Refining a helical minibinder against PTS sugar transporter subunit IIA

The starting design was an 81-residue helical minibinder that laid its first helix across PTS sugar transporter subunit IIA from a Chlamydiota bacterium. All structures and binding changes described here were predicted by computation, and none was observed experimentally.

Target sequence: MPISEIYQSSLIIPDAIVFFEKASQIEVIDTLFSAVLDPLQGLEPQSIRERILEREGLSSTCIGAQIAIPHVKVEGLDRFILSLGVHKEGVDWSASDGMGVHLILLILGPDVEPIYYLNYLSSLTRRLKNHNLKEKLMSSQTAQEAFEIFKTEDESWI

Starting binder: MSEKEFEDILEDAVFLMEAKKGLTESILKAMSSEEYASLMDEHIDNLIENAKGNKEAVDLLKKNKDEFIERAVELHAKFKQ

Co-folded model of the target and the binder:
Amino acid sequence: MPISEIYQSSLIIPDAIVFFEKASQIEVIDTLFSAVLDPLQGLEPQSIRERILEREGLSSTCIGAQIAIPHVKVEGLDRFILSLGVHKEGVDWSASDGMGVHLILLILGPDVEPIYYLNYLSSLTRRLKNHNLKEKLMSSQTAQEAFEIFKTEDESWI
Amino acid sequence: MSEKEFEDILEDAVFLMEAKKGLTESILKAMSSEEYASLMDEHIDNLIENAKGNKEAVDLLKKNKDEFIERAVELHAKFKQ
């Protein structure tokens, strides 16, 4: 399968974009996971949720720039599934710099070859760390607005 | 440990190391295998320190550290092709 087809099948959708004011880390993860429950039916969603929390507990997925990327690999998934949180006040994610995070990208990844898996994840984190993209997302006020911003940056991937 | 479990841990470690260090595609393509191995070595030491209090996790990481680094260097080399 061409790399471009893998990336296109994983586009975030507006229903998977959530704005938060004061939510805790657990509330953010639960809400973002709930936003993508439908495509996970038949894949034991409660077990997937537990693995997200277990993975986060081993080491924080904060990658700097006030961004966190809670993630797990899901057996039986045939595409990447994304959920985006925009936290206006910032939420504690145990970042080494002591700063709260404002962008949270929940990533559920398929069982694909490591080189494709890593290329996709790396491209996402590069886009999120781009100051212009982050600034635009933080200024957005609706899920549709955030979706259009994220979609435009993702389409430049190829 | 199964090959799948090893591979999942390897992929997670590579992803987080590169993301936390801000390693762009151009940086990775210009980076030598020796430099990449050194960054992965440091990252795994940090994982071991963060896992302090979980003896099973610490033992697993210490036992497999060299192989994690070798396999990560192989993935880096494939990326550069």

Along that helix, binder Asp8 and Glu11 formed salt bridges with target Lys73, and binder Asp12 with target Arg55. Binder Phe15 lay among target Ile69, His71, Leu121 and Thr125, while binder Ala19 and Lys20 met target Ile63. From the fourth helix, binder Leu75 rested against target Pro114.

With phenylalanine 15 changed to leucine and lysine 78 to glutamine, the design was predicted to be a far superior binder. Leu15 kept the ring's contacts with target Ile69, His71 and Leu121 but gave up Thr125. Gln78 grazed target Ile115, whereas the lysine had held no steady contact. A compact hydrophobic side chain may have fitted the site more easily, although the credit could not be divided. Both edits were carried forward.

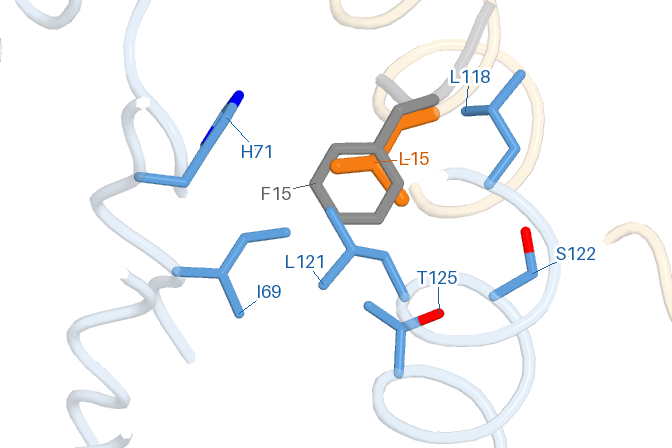
Phenylalanine 15 to leucine near target Ile69, His71 and Leu121, with the old side chain gray, the new one orange and target residues blue. These views use one predicted model apiece and draw its polar contacts as dashes; the description keeps to bonds found in a majority of the models.

Lysine 52 to glutamate, together with leucine 75 to valine, was computed to be strongly unfavorable compared with the best design so far. Position 52 lost its backbone hydrogen bond to target Gly57. Val75 left target Pro114 and only brushed Ile115 and Leu118, suggesting that it was too short for this hydrophobic patch.

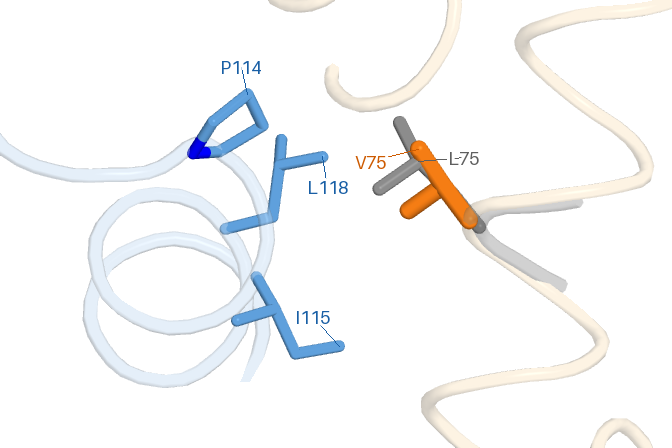
Leucine 75 to valine, with target Pro114, Ile115 and Leu118.

The design with glycine 22 to lysine and glutamate 25 to aspartate was modelled as a much worse binder than the best so far. The original residues had lightly touched target Lys129 and Arg126, respectively, and the new design could not be placed reliably. Losing a flexible loop glycine or adding positive charge near target Lys129 might have been responsible.

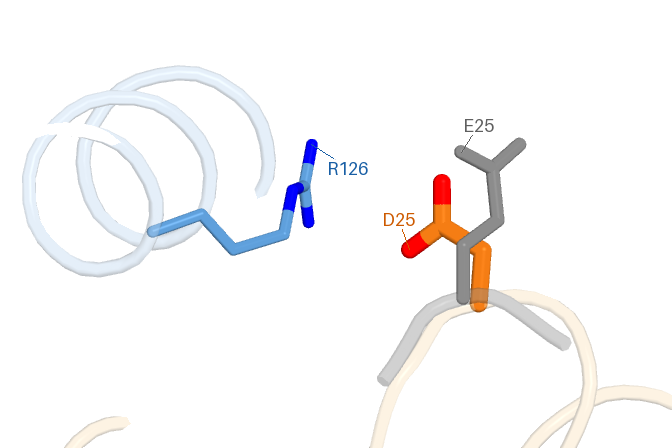
Glutamate 25 to aspartate, with target Arg126.

When the binder carried glycine 53 to tyrosine and leucine 75 to histidine, its expected affinity fell sharply. Tyr53 lay against target Leu58 but lost the glycine's backbone hydrogen bond to target Gly57. His75 moved from target Pro114 to Leu118. The new contacts apparently did not make up for the old ones.

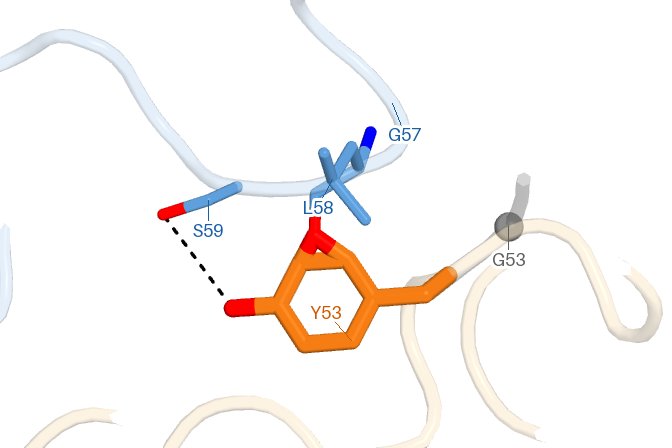
Glycine 53 to tyrosine, with target Gly57, Leu58 and Ser59.

The prediction for lysine 4 to leucine with leucine 15 to histidine was a large loss. Leu4 still touched target Glu75 but could not form the lysine's salt bridges to it and to target Asp111. His15 exchanged target His71 for Thr125 and put a polar ring against target Ile69 and Leu121, probably a poor match for those greasy side chains.

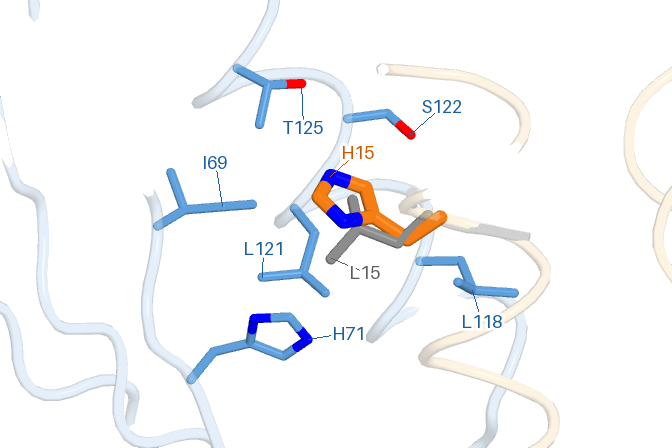
Leucine 15 to histidine, with target Ile69, His71, Leu121 and Thr125.

With leucine 61 changed to tyrosine and glutamine 78 returned to lysine, the design was predicted to be an inferior binder. Tyr61 and Lys78 made firmer contact with target Leu58 and Ile115, respectively. However, binder Ala51 lost target Leu58, and binder Lys20 its hydrogen bond to the backbone of target Ser60. The contacts gave no clear cause.

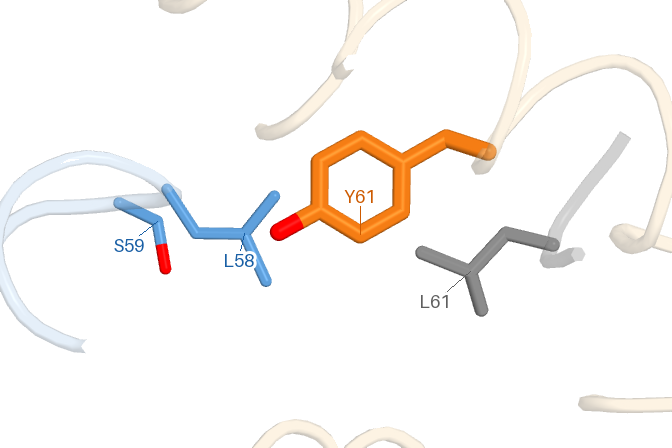
Leucine 61 to tyrosine, with target Leu58 and Ser59.

Glutamate 25 to tyrosine, paired with asparagine 54 to aspartate, was unfavorable in the model. Tyr25 leaned more fully on target Arg126. Binder Asn54 had touched target Leu58 and hydrogen-bonded to the backbone of target Glu54, and the aspartate did neither. A carboxylate cannot donate a hydrogen bond as an amide can, which could explain the separation.

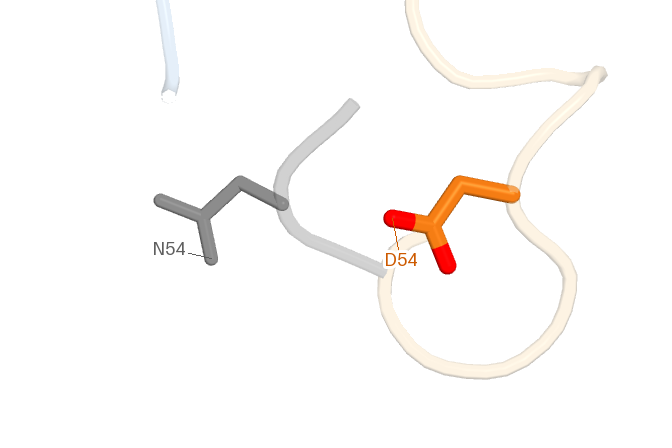
Asparagine 54 to aspartate, with the old binder laid onto the new pose and no target residue near enough to draw.

The design bearing lysine 4 to phenylalanine and glutamate 11 to glutamine was a far worse predicted binder than the best so far. Phe4 abandoned the salt bridges to target Glu75 and Asp111. Gln11 kept target Pro114 but lost Tyr117 and Leu118, and a hydrogen bond replaced the salt bridge to target Lys73. Removing these complementary charges was the likely cost.

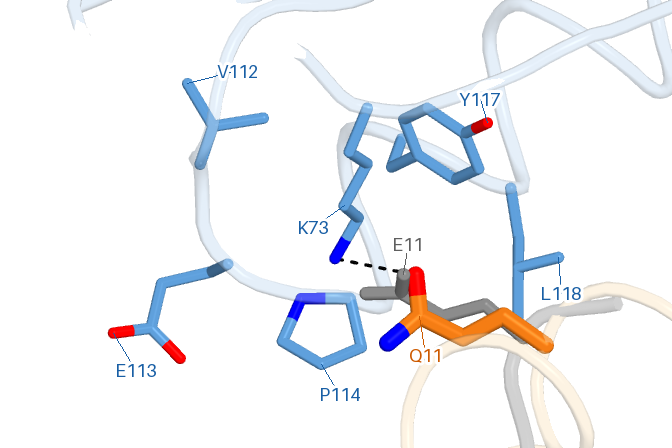
Glutamate 11 to glutamine, with target Lys73, Pro114, Tyr117 and Leu118.

Once the binder carried glutamate 11 to alanine and glutamate 25 to tyrosine, its computed affinity fell. Ala11 retained only target Tyr117, while Tyr25 again lay against target Arg126. Binder Asp8 paired with target Lys73, perhaps partly replacing the lost salt bridge, but it also sat close to the like charge of target Asp111.

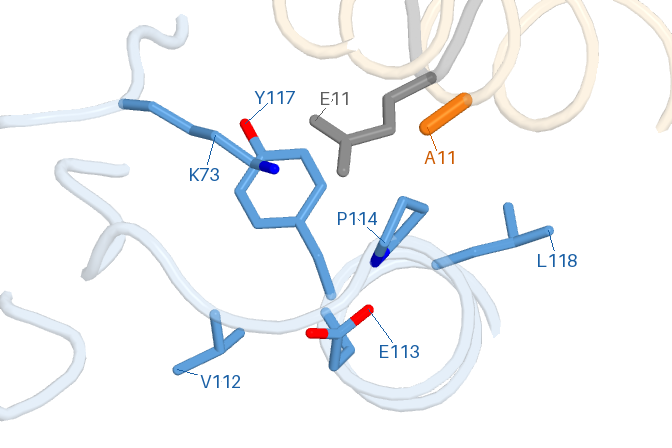
Glutamate 11 to alanine, with target Lys73, Pro114, Tyr117 and Leu118.

For asparagine 50 to glutamate with alanine 51 to leucine, the prediction was a gain. In the third helix, Glu50 newly grazed target Ser59, and Leu51 met target Leu58 as the alanine had, plausibly covering more of it. Binder Asp8 gained a salt bridge to target Lys73 and binder Lys20 reached target Ile63, although backbone hydrogen bonds to target Gly57 and Ser60 disappeared. This became the best design so far.

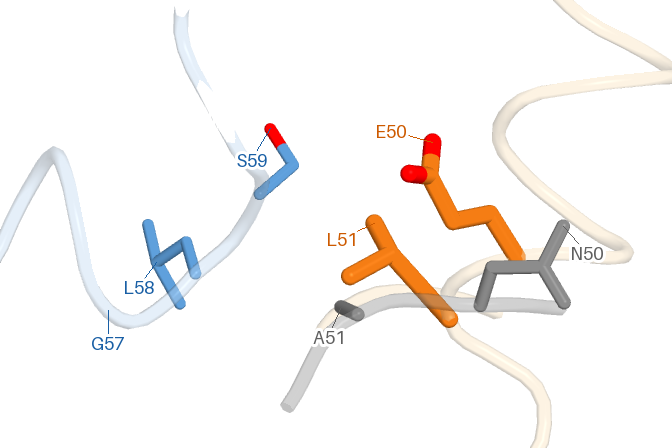
Alanine 51 to leucine and asparagine 50 to glutamate, with target Gly57, Leu58 and Ser59.

With alanine 19 changed to valine and glutamine 78 to glutamate, the design was expected to be a far inferior binder. Val19 added target Leu121 and Thr125 to its contact with Ile63 but lost its backbone hydrogen bond to target Lys129. Glu78 drew away from target Ile115. The binder shifted, breaking the salt bridges of its Lys4 and Asp8, possibly because valine needed more room.

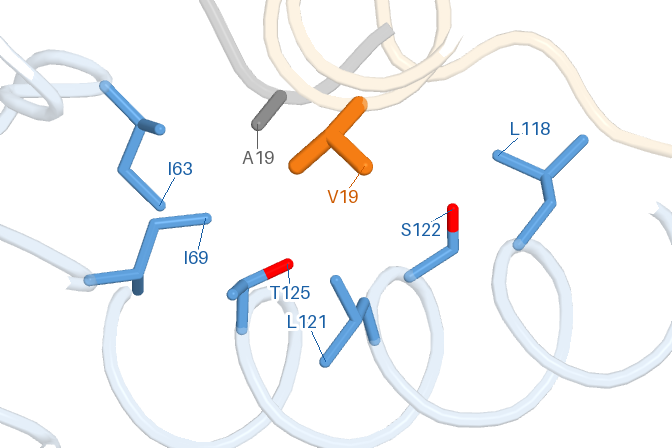
Alanine 19 to valine, with target Ile63, Leu121 and Thr125.

Lysine 20 to tryptophan, combined with leucine 75 to methionine, was predicted to be highly unfavorable. Lys20 had rested on target Ile63, and Leu75 on target Pro114 and Ile115. No dependable placement emerged, so crowding by the large indole remained only a conjecture.

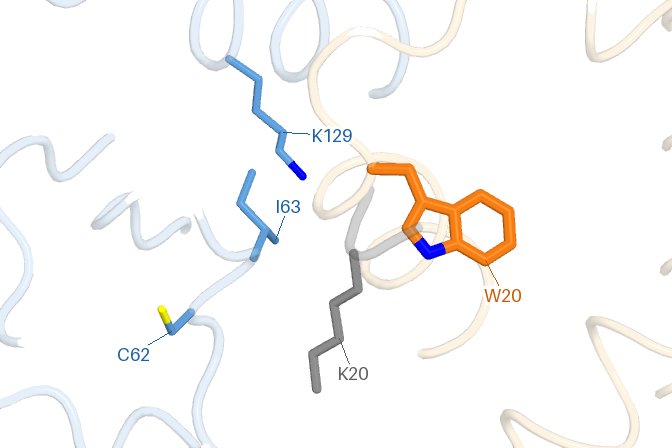
Lysine 20 to tryptophan, laid onto the earlier design's pose, with target Cys62, Ile63 and Lys129.

The design with glutamate 11 to arginine and alanine 19 to valine was computed to bind much less well than the best so far. Arg11 still touched target Lys73, Pro114 and Tyr117, but the salt bridge was gone. Val19 added target Thr125 and this time kept the hydrogen bond to target Lys129, while binder Leu15 lost target Ile69. Charge reversal and extra bulk could each have contributed.

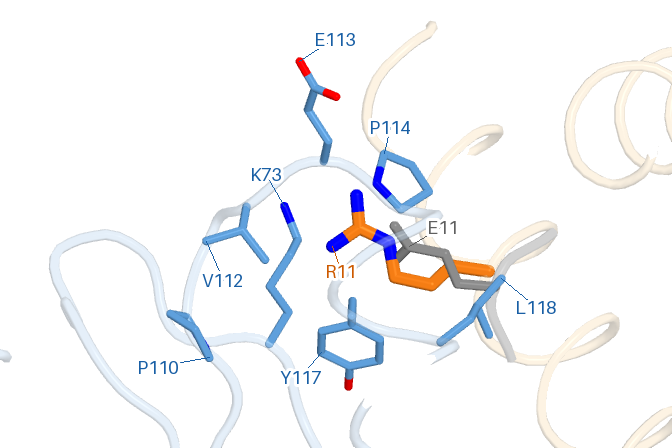
Glutamate 11 to arginine, with target Lys73, Pro114 and Tyr117.

When the binder carried aspartate 12 to asparagine and leucine 75 to glutamine, its predicted affinity dropped steeply. Asp12 had formed a salt bridge with target Arg55 and a hydrogen bond with target His71. The new design's position was too uncertain to read contacts from, but it lacked both that charge and the hydrophobic partner for target Pro114 and Ile115.

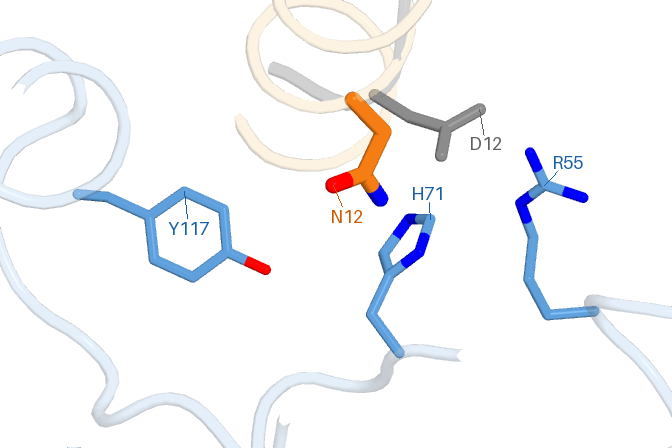
Aspartate 12 to asparagine, laid onto the earlier design's pose, with target Arg55, His71 and Tyr117.

The prediction for glutamate 7 to aspartate with leucine 47 to alanine was essentially no change. The shorter Asp7 still reached target Pro114, and Ala47 gave up only a glancing contact with target Ser59. The extra length seemed dispensable at both positions, but neither edit was kept.

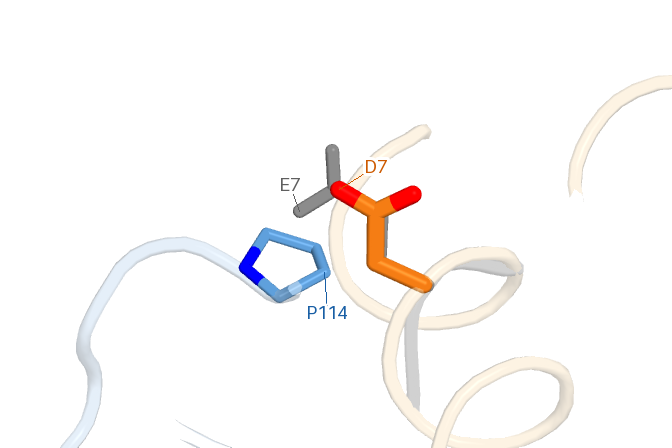
Glutamate 7 to aspartate, with target Pro114.

With leucine 15 changed to histidine and lysine 20 to phenylalanine, the design was modelled as a much poorer binder. It could not be positioned with any certainty. Leu15 had contacted target Ile69 and Leu121, and Lys20 target Ile63. The result echoed the earlier designs with histidine at 15 or an aromatic ring at 20, without isolating either effect.

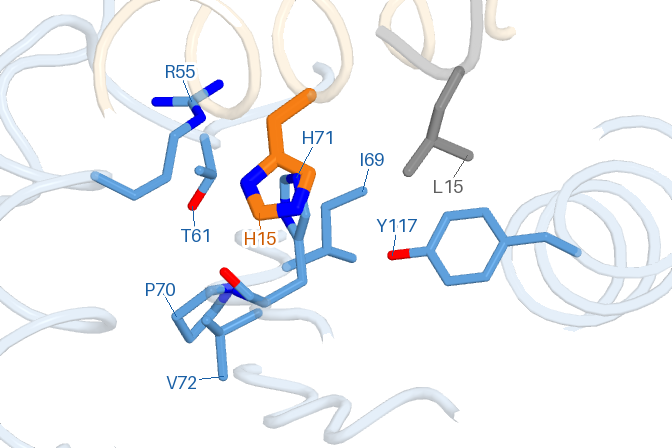
Leucine 15 to histidine, laid onto the earlier design's pose, with target Thr61, Ile69 and His71.

Threonine 24 to serine, along with glutamate 25 to leucine, was computed to be favorable. Both positions, where a loop entered the second helix, only skimmed target Arg126 before and after. The contacts therefore did not explain the gain, and both edits were carried forward.

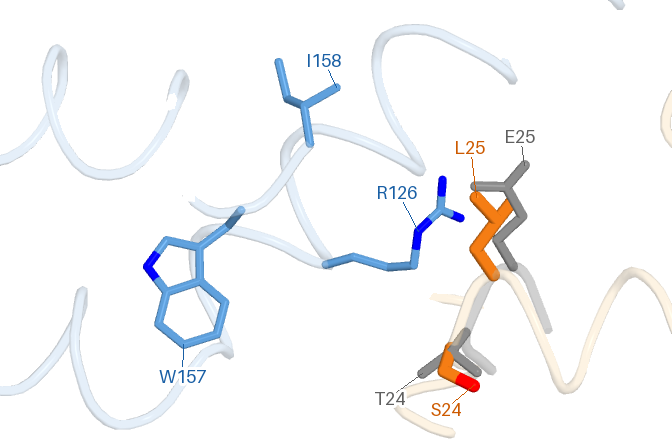
Glutamate 25 to leucine and threonine 24 to serine, with target Arg126, Trp157 and Ile158.

The design with glutamate 11 to arginine and phenylalanine 79 to tyrosine was a much worse predicted binder than the best so far. Tyr79 pressed more closely on target Ile115 and Asn119, but Arg11 put a positive charge beside target Lys73 in place of the salt bridge. Binder Glu7 and Leu75 both lost target Pro114, consistent with repulsion unsettling this end of the interface.

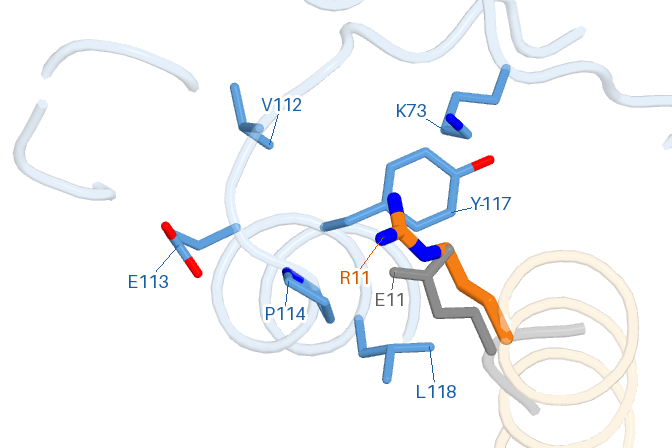
Glutamate 11 to arginine, with target Lys73, Pro114, Tyr117 and Leu118.

The best design overall carried Leu15, Ser24, Leu25, Glu50, Leu51 and Gln78. It was predicted to bind far better than the starting design, and its interface was modelled with confidence.

Final binder: MSEKEFEDILEDAVLLMEAKKGLSLSILKAMSSEEYASLMDEHIDNLIEELKGNKEAVDLLKKNKDEFIERAVELHAQFKQ

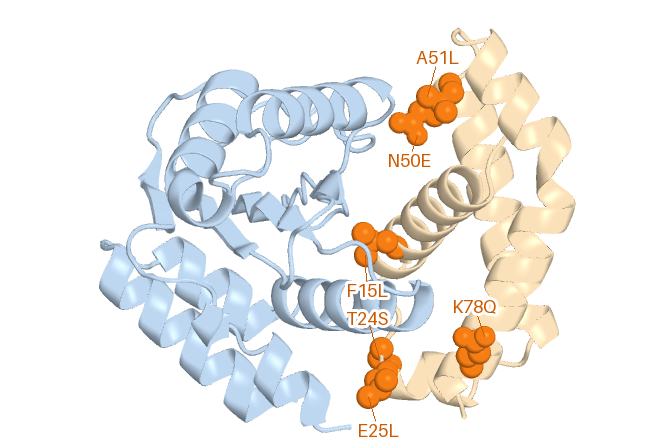
The final complex, with the target pale blue, the binder pale orange and side chains that differ from the start as orange spheres.

Because edits came in pairs, the preferences at single positions remained inferences. The predictions favored an interface carried by the first helix, with acids at binder positions 8 and 11 facing target Lys73, Asp12 facing target Arg55, and Lys4 facing target Asp111. They favored compact hydrophobic side chains further along: Val14 against target Leu118, Leu15 against target Ile69, His71 and Leu121, and a small Ala19 beside Lys20 at target Ile63. Support came from binder Leu75 and Gln78 at the target's Pro114 and Ile115 patch, and from binder Leu51 near target Leu58.

The predictions disfavored removing the charge at binder positions 4, 11 or 12, reversing it at 11, and placing histidine at 15, valine at 19 or an aromatic ring at 20. Every design that replaced binder Leu75 fared much worse, and added aromatic contacts at the rim never accompanied a predicted gain.